Editing a minibinder against a cupin domain protein

The surface covered by this binder was a largely acidic strand and the neighboring loops of a cupin domain-containing protein from Eubacteriales. The binder, a 72-residue minibinder with three strands and a helix, was edited in successive variants, each made from and compared with the best so far, called the working design. All structures and changes in binding described here were predicted, and none was measured.

Target sequence: MKADLVDNYLLSNIFQKLPDASEFECEEDLLTKGPLRISRILSRGQTSQVYEQEEDEWVMLLVGEAEIAFPDEHGHSIALRSGDFIFLQAGRRHQVTRTSDPCLWLCVFFAADSE

Starting binder sequence: GVTLRYELTRTVDEDGEVHYELKYRLTTPLGNTVTQRVRAPGVSEDRFLRNAEEVIRRTARELLEAEEEAAR

A model of the two together, with the target as the first chain:
């Protein structure tokens, strides 16, 4: 029997069993179903490279603070705190330029509109 | 045992800084899986891989223990 996140009828808690590898930013898939992927990311002060992804992403910051920059938009950046969420359209380049320690994200990736 | 599949990505940014990402998937004998990605900018490949191996081994142990508990 596979651990099937798609049919997860067992109770889980996004704040529990967080990875303890402090030197890594860790992303764990919570659900994968077709083009839908839900993950959590635990950051601890890490920043990121510039991402340009094929999927649409809805992301919420659950714990901590972060900043996201949009290099193609005149250096526009946003600050996020717990409870903030944003939609990152497929192809929209973005970079995480600051995270608190800890910084816990809930990410939802899904297929971009083909049109 | 546990089956491990992984993909290591090495990216060099515009400033010449190396970024490593290891995407891995562990599968137990009963077919239970976990997929994770670990990232650490600014470290050597050797340090990244050694630290990643420790995380993978710990994750595999925890996955097998959870599987055994669920089977009771």
């Amino acid at each position: 029997m596979k651990a099937d996140l798609v049919d997860n009828y067992l109770l889980s808690n996004i704040f529990q069993k967080l990875p303890d590898a402090s030197e890594f930013e860790c992303e764990e898939d919570l659900l994968t179903k077709g083009p839908l992927r839900i993950s959590r990311i635990l950051s601890r002060g890490q920043t990121s490279q510039v991402y340009e992804q094929e999927e649409d992403e809805w992301v919420m910051l659950l714990v901590g603070e972060a900043e996201i920059a949009f290099p193609d938009e005149h250096g526009h950046s946003i600050a996020l705190r717990s409870g903030d969420f944003i939609f990152l359209q497929a192809g929209r380049r973005h970079q995480v330029t600051r995270t608190s320690d800890p910084c816990l994200w809930l990410c939802v990736f899904f297929a971009a509109d083909s049109e | 045992g546990v089956t491990l599949r992984y993909e290591l990505t090495r990216t060099v940014d515009e400033d010449g800084e190396v970024h490593y990402e290891l995407k891995y998937r562990l599968t137990t004998p009963l077919g239970n899986t976990v997929t994770q990605r670990v990232r650490a900018p600014g470290v050597s490949e050797d340090r990244f891989l050694r630290n990643a191996e420790e995380v993978i081994r710990r994750t595999a142990r925890e996955l097998l223990e959870a599987e055994e508990e669920a089977a009771r």

Target residues are always marked as such, and all others belong to the binder. At the start, T35, R37 and R39 on the binder's third strand made backbone hydrogen bonds with target D29, E27 and E25, respectively. R37 also formed a salt bridge with target D29, and R39 did so with target E25 and E27. V38, A40, F48, N51, A52 and V55 gathered around target F24, R58 paired with target D20, and T11 and H19 rested against target Q49.

The predicted effect of R25E + N51V + E62N on binding was favorable. On the helix, N51 had hydrogen-bonded to target E23 and touched target F24, whereas valine kept only the contact with the ring. Neither position 25 on the second strand nor position 62 on the helix had a lasting target contact before or after. The binder shifted, bringing Q36 against target C26, V43 against target F24 and V55 against target A21, while A52 and V55 left target F24. A nonpolar side chain may suit that ring, but the gain could not be assigned to one edit. This variant became the working design.

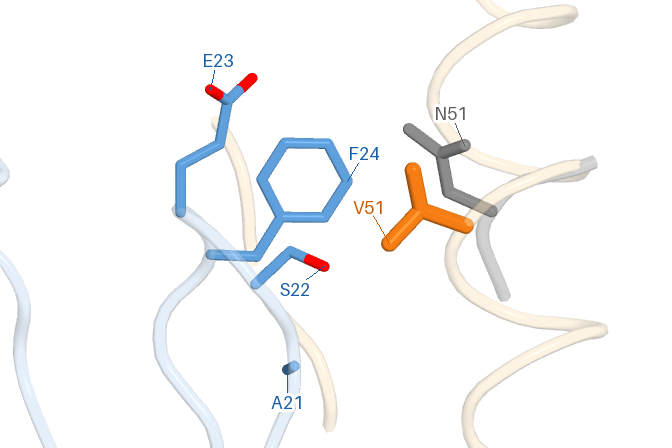
N51V is shown with target A21, S22, E23 and F24, with the old side chain gray, the new one orange and the target's residues blue. Dashes in these pictures mark polar contacts in a single prediction; some don't hold up in repeat predictions, and the text doesn't count them.

Bearing L4V + T35I + Q36L, the binder was predicted to bind much less strongly. I35 preserved the backbone pairing with target D29, and L36, next along the strand, stayed on target E28 while exchanging target C26 for target P19. Position 4, on the first strand, remained out of contact. The binder moved, and R58 lost a hydrogen bond to the backbone of target D20. These changes did not reveal which edit was costly.

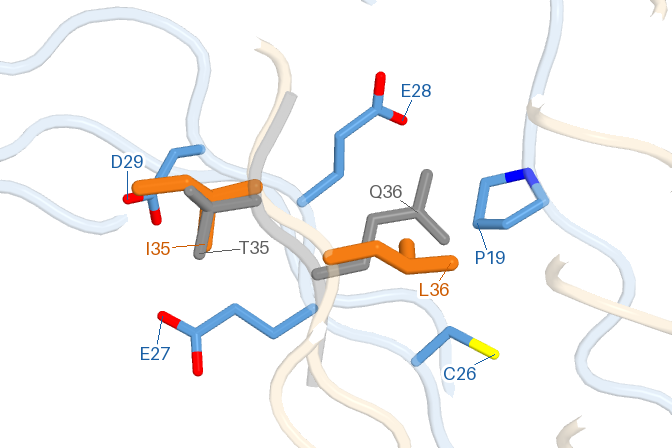
Q36L and T35I are shown with target P19 and C26 through D29.

The E14A + T35V + Q36R change seemed to hurt predicted binding. V35 kept the strand pairing, and R36 added a salt bridge with target E28 and a contact with target P19. However, alanine at loop position 14 gave up a faint contact with target R93, V55 left target A21, and R58 again lost its bond to the backbone of target D20. The new charge pair apparently did not make up for the other changes.

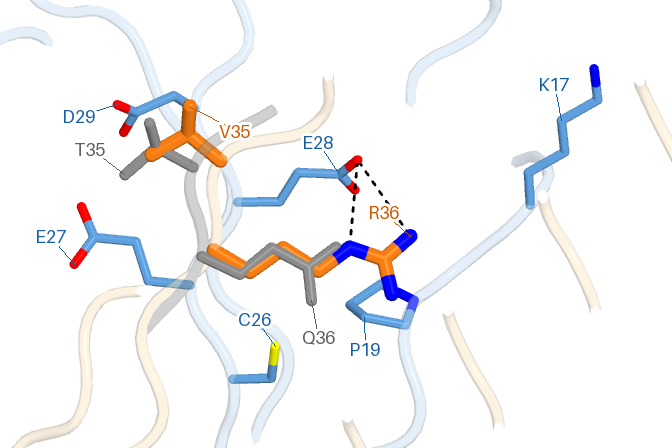
Q36R and T35V are shown with target K17, P19 and C26 through D29.

With R37D + V55R + A71E made, the binder was expected to bind far worse. No reliable bound structure emerged, so only the old contacts offered clues. R37 had lain against target E27 and paired with target D29, and an aspartate there would probably be repelled by both. On the helix, V55R put a long, charged side chain where valine had touched target A21, while A71 had no regular partner.

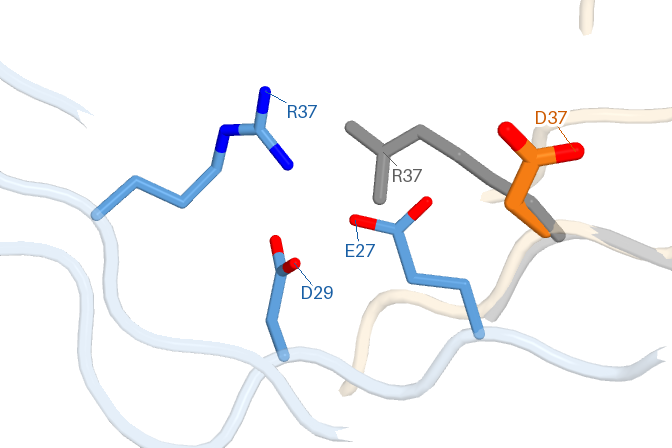
R37D is shown with target E27, D29 and the target's own R37.

For the helix edits V51Y + R58Y + E69Y + A70F, the computed effect on binding was strongly unfavorable. The binder could not be placed with confidence. V51 had touched target F24, R58 had hydrogen-bonded to the backbone of target D20, and the other two positions had made no consistent contact. Large aromatic rings may have crowded this target loop, or the arginine may have been missed.

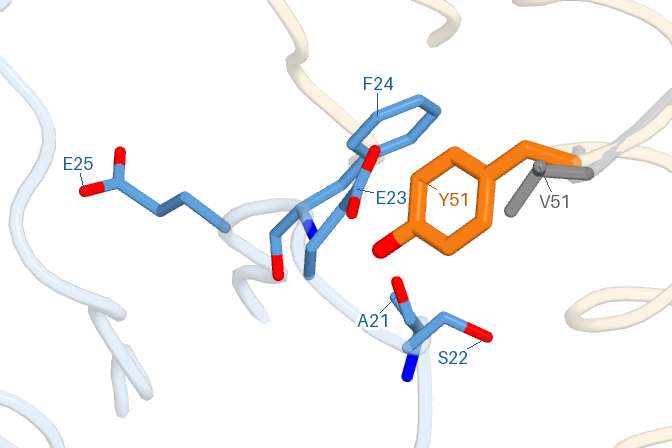
V51Y is shown with target A21 through E25, with the variant laid onto the earlier design's pose.

Carrying T35I + V38S + A40G + G42S, the binder was modelled as binding more strongly. I35 held target D29 as threonine had, consistent with a pairing made through the backbone. On the same strand, S38 only grazed target E25 and C26, and G40 only grazed target F24, although both old side chains had sat against that ring. S42, in the following loop, also brushed it. Elsewhere, T11 gained a hydrogen bond to target Q49, V51 reached target E23, and V55 moved from target A21 to target D20. Smaller residues may have let the binder settle differently, though no edit was tested alone. All four entered the working design.

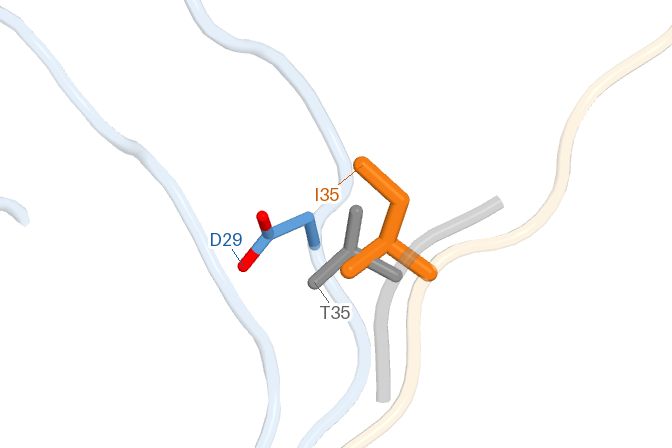
T35I is shown with target D29.

The T33V + V55N change appeared to hurt predicted binding badly. N55 kept valine's contact with target D20, added a hydrogen bond to its backbone and touched target P19. Position 33, on the third strand, had no stable target contact in either form. The binder shifted, however, and the salt bridges from E14 to target R93 and from R58 to target D20 were lost, which may have outweighed the new bond.

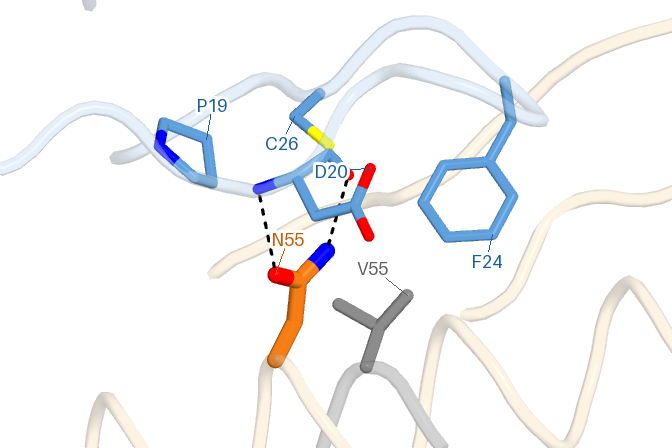
V55N is shown with target P19, D20, F24 and C26.

When V55N + R58I was made, the binder was expected to bind worse. N55 again bonded to the backbone of target D20, but I58 fell out of contact where arginine had formed a salt bridge with that aspartate. Losing this reach to the loop was a plausible cost, although the asparagine could also have contributed.

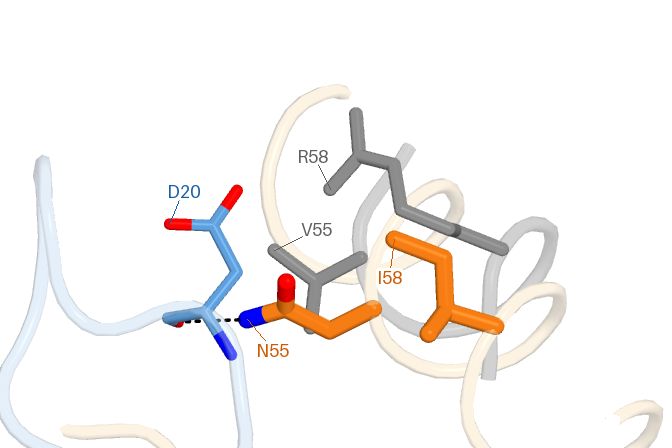
V55N and R58I are shown with target D20.

The modelled effect of T33V + A66S on binding was highly unfavorable. No dependable bound arrangement was found, and since neither T33 nor helix residue A66 had been in steady touch with the target, the contacts did not explain the result. Valine resembles threonine in shape but lacks its hydroxyl, so an effect on the binder's own structure was possible.

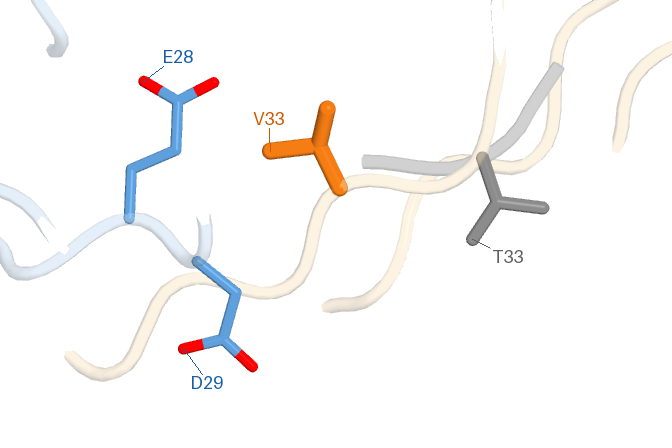
T33V is shown with target E28 and D29, with the variant laid onto the earlier design's pose.

Bearing Q36L + V51L, the binder was predicted to bind with about unchanged strength. L36 lay against target C26 and E28, and L51 against target E23 and F24, just as their predecessors had. R58 gained a hydrogen bond to target S22, while target E23 lost its salt bridge with R47 and came near the like charge of E54. The leucines seemed tolerated together, but they were not carried forward.

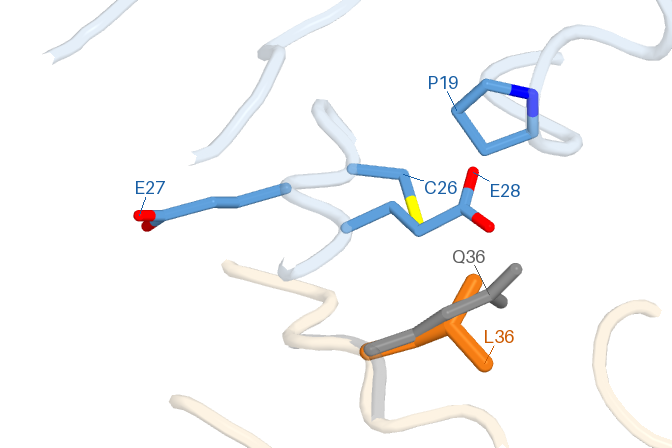
Q36L is shown with target P19, C26, E27 and E28.

The T59A + A66S change seemed to help predicted binding. Both edits lay on the helix, where S66 now touched target K17 and position 59 remained out of contact. R58 traded its salt bridge with target D20 for a hydrogen bond to the backbone of target L18 and a contact with target P19, and Q36 gained a hydrogen bond to target E28. The helix may have fitted more closely along the target loop. Both edits joined the working design, which suggested that A66S alone had not caused the earlier loss with T33V.

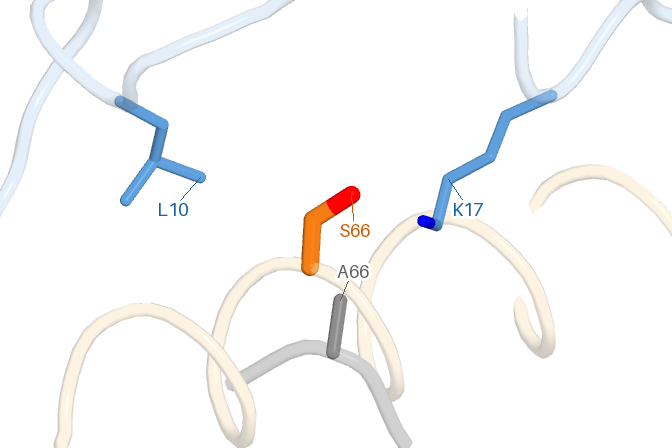
A66S is shown with target L10 and K17, with the old binder laid onto the new pose.

With T33K + Q36I + S38W + V51Y made, the binder was expected to bind much worse. W38 spread across target P19, D20, F24 and C26, and Y51 stayed on target F24 while bonding to the backbone of target D20. Yet K33 lost a faint contact with target N8, I36 lost target C26 and the hydrogen bond to target E28, and R58 released the backbone of target L18 as the binder shifted. The large rings may have won their contacts by displacing the rest of the interface.

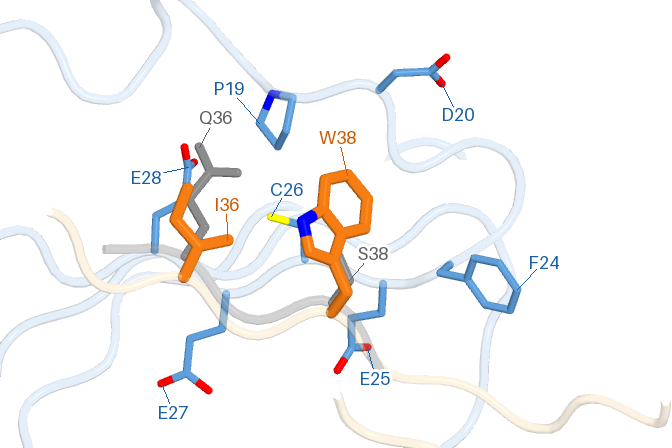
S38W and Q36I are shown with target P19, D20 and F24 through E28.

The predicted effect of T33V + Q36L + S38V on binding was unfavorable. Restoring V38 recovered its contact with target F24, but V33 no longer brushed target N8. L36 left target C26 and, having no polar side-chain group, could not keep the hydrogen bond to target E28. R58 also lost its hold on target L18 and P19. Extra contact with the ring apparently did not offset these losses.

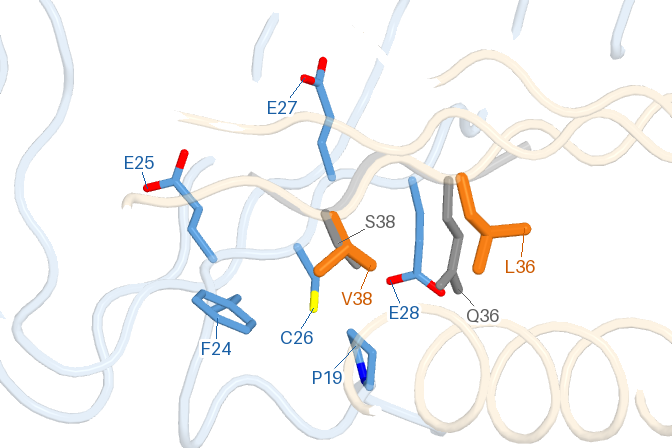
Q36L and S38V are shown with target P19 and F24 through E28.

Carrying V55K + R58F, the binder was computed to bind about as strongly as before. F58 stayed against target P19 and D20 but lost the bond to the backbone of target L18. K55 formed a salt bridge with target D20, hydrogen-bonded to target D20 and S22, and touched target F24. Farther along the helix, N62 released target K17 and E65 paired with it. Lysine may have taken over the arginine's polar role on this loop. The working design stayed as it was.

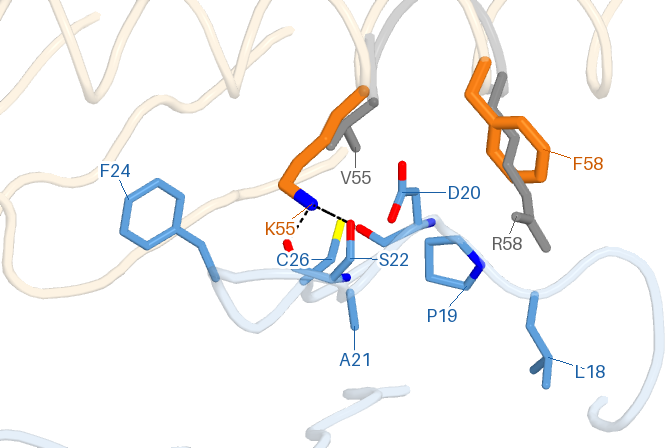
V55K and R58F are shown with target L18 through S22, F24 and C26.

The R37I + R39H change seemed to hurt modelled binding severely. The binder's position became uncertain. The two arginines had formed salt bridges with target E25, E27 and D29, and neither isoleucine nor a mostly neutral histidine supplies the same charge. Backbone pairing was still chemically possible, which suggested that it was not enough to hold this acidic strand.

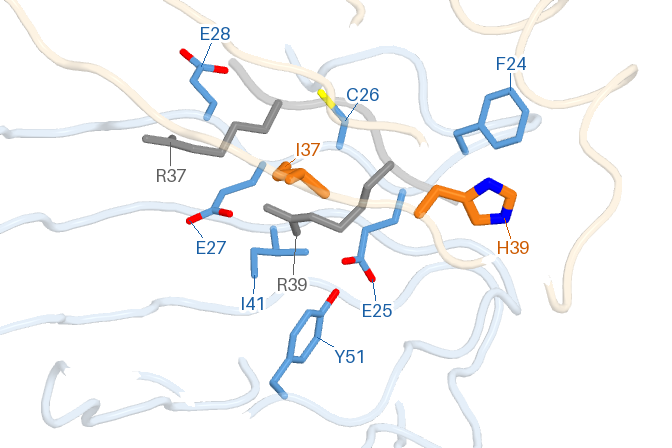
R39H and R37I are shown with target F24 through E28, I41 and Y51, with the variant laid onto the earlier design's pose.

When Q36I + P41T + R58M was made, the binder was expected to bind worse. I36 still touched target E28 but lost the hydrogen bond to it and the contact with target C26. M58 stayed on target P19 and D20 without bonding to target L18. At the end of the third strand, T41 grazed target F24 as proline had. T11 also lost its bond to target Q49, so the missing hydrogen bonds were a plausible cause.

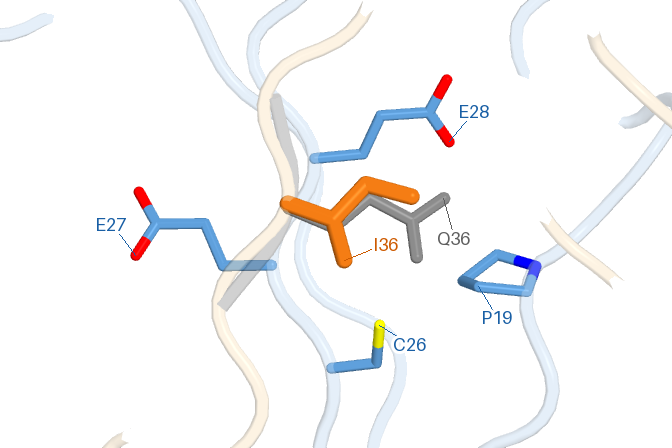
Q36I is shown with target P19, C26, E27 and E28.

For E14Q + Q36K + R39F + V55G, the computed effect on binding was strongly unfavorable. There was no trustworthy complex to inspect. The edits removed the charges that had paired E14 with target R93 and R39 with target E25 and E27, replaced the glutamine bonded to target E28, and deleted the valine side chain beside target D20. Any of these could have contributed.

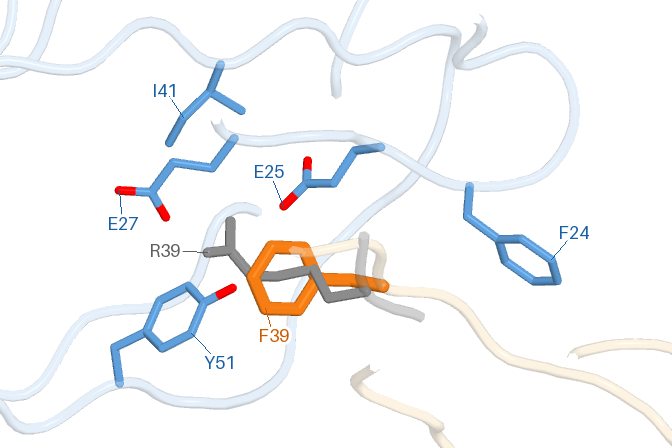
R39F is shown with target F24, E25, E27, I41 and Y51.

Bearing H19R + R39Y + S42G + R47E, the binder was predicted to bind far less strongly. Again its placement was unresolved. H19, on the second strand, had rested on target Q49, and S42 had only brushed target F24. Tyrosine could not replace the salt bridges of R39, and R47E put a negative charge on the helix where arginine had paired with target E23. Both probably made a poorer match for the acidic surface.

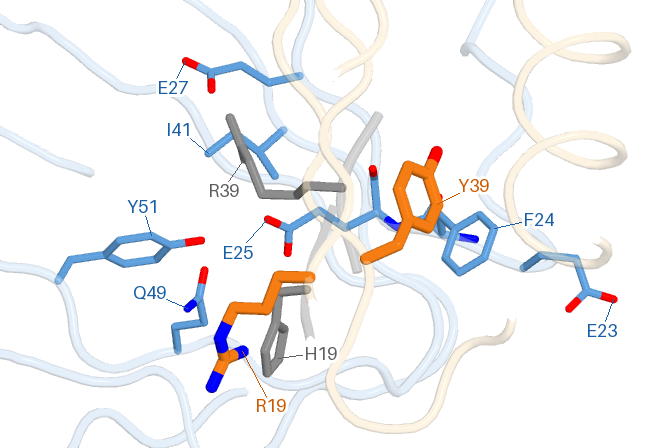
R39Y and H19R are shown with target E23, F24, E25, E27, I41, Q49 and Y51, with the variant laid onto the earlier design's pose.

With Q36R + R37E made, the binder was expected to bind far worse. No convincing bound structure was obtained. Q36R replaced the glutamine bonded to target E28, and R37E reversed the charge beside target E27 and D29. Although the binder's R37 had lain near the like charge of target R37, the two acids appeared to matter more, and an arginine one position away did not compensate.

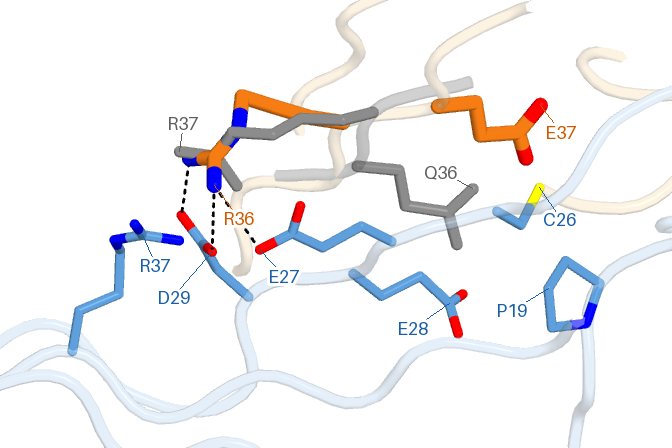
R37E and Q36R are shown with target P19, C26 through D29 and the target's own R37.

The best design overall was the one reached with T59A + A66S, which also carried R25E + N51V + E62N and T35I + V38S + A40G + G42S. It was predicted to bind far better than the starting design, and its interface was modelled with confidence.

Final binder sequence: GVTLRYELTRTVDEDGEVHYELKYELTTPLGNTVIQRSRGPSVSEDRFLRVAEEVIRRAARNLLESEEEAAR

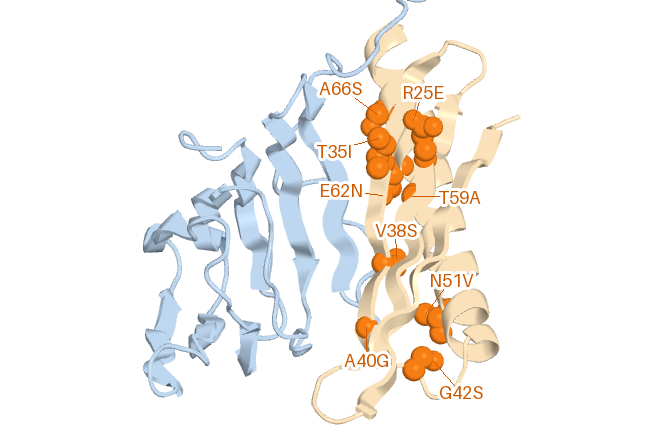
The whole final complex is shown with the target pale blue, the binder pale orange and the side chains that differ from the start as orange spheres.

For this target, the predictions favored a strand paired through the backbone at positions 35, 37 and 39 with target D29, E27 and E25, with arginine at both 37 and 39. Every variant that replaced either arginine lost its well-defined placement. Position 35 accepted threonine or isoleucine. Glutamine at 36 offered both packing and a hydrogen bond to target E28, and no variant replacing it came out ahead. Around the strand, T11 and H19 met target Q49, while E14 and R47 supplied opposite charges for target R93 and E23.

Along the helix, the predictions favored nonpolar F48 and V51 against target F24, V55 beside target D20, and polar N62, S66 and E69 around target K17. They also favored a long, positive hydrogen-bond donor near target D20, supplied by R58 or, about equally well, by K55 together with F58. Small residues served at 38, 40 and 59. Because edits always came in groups, these preferences remained inferences, as did the things to avoid: acidic residues at 37 or 47, rings in place of R39, tryptophan at 38, tyrosine at 51, asparagine at 55, and replacement of T33, whose apparent importance the contacts did not explain.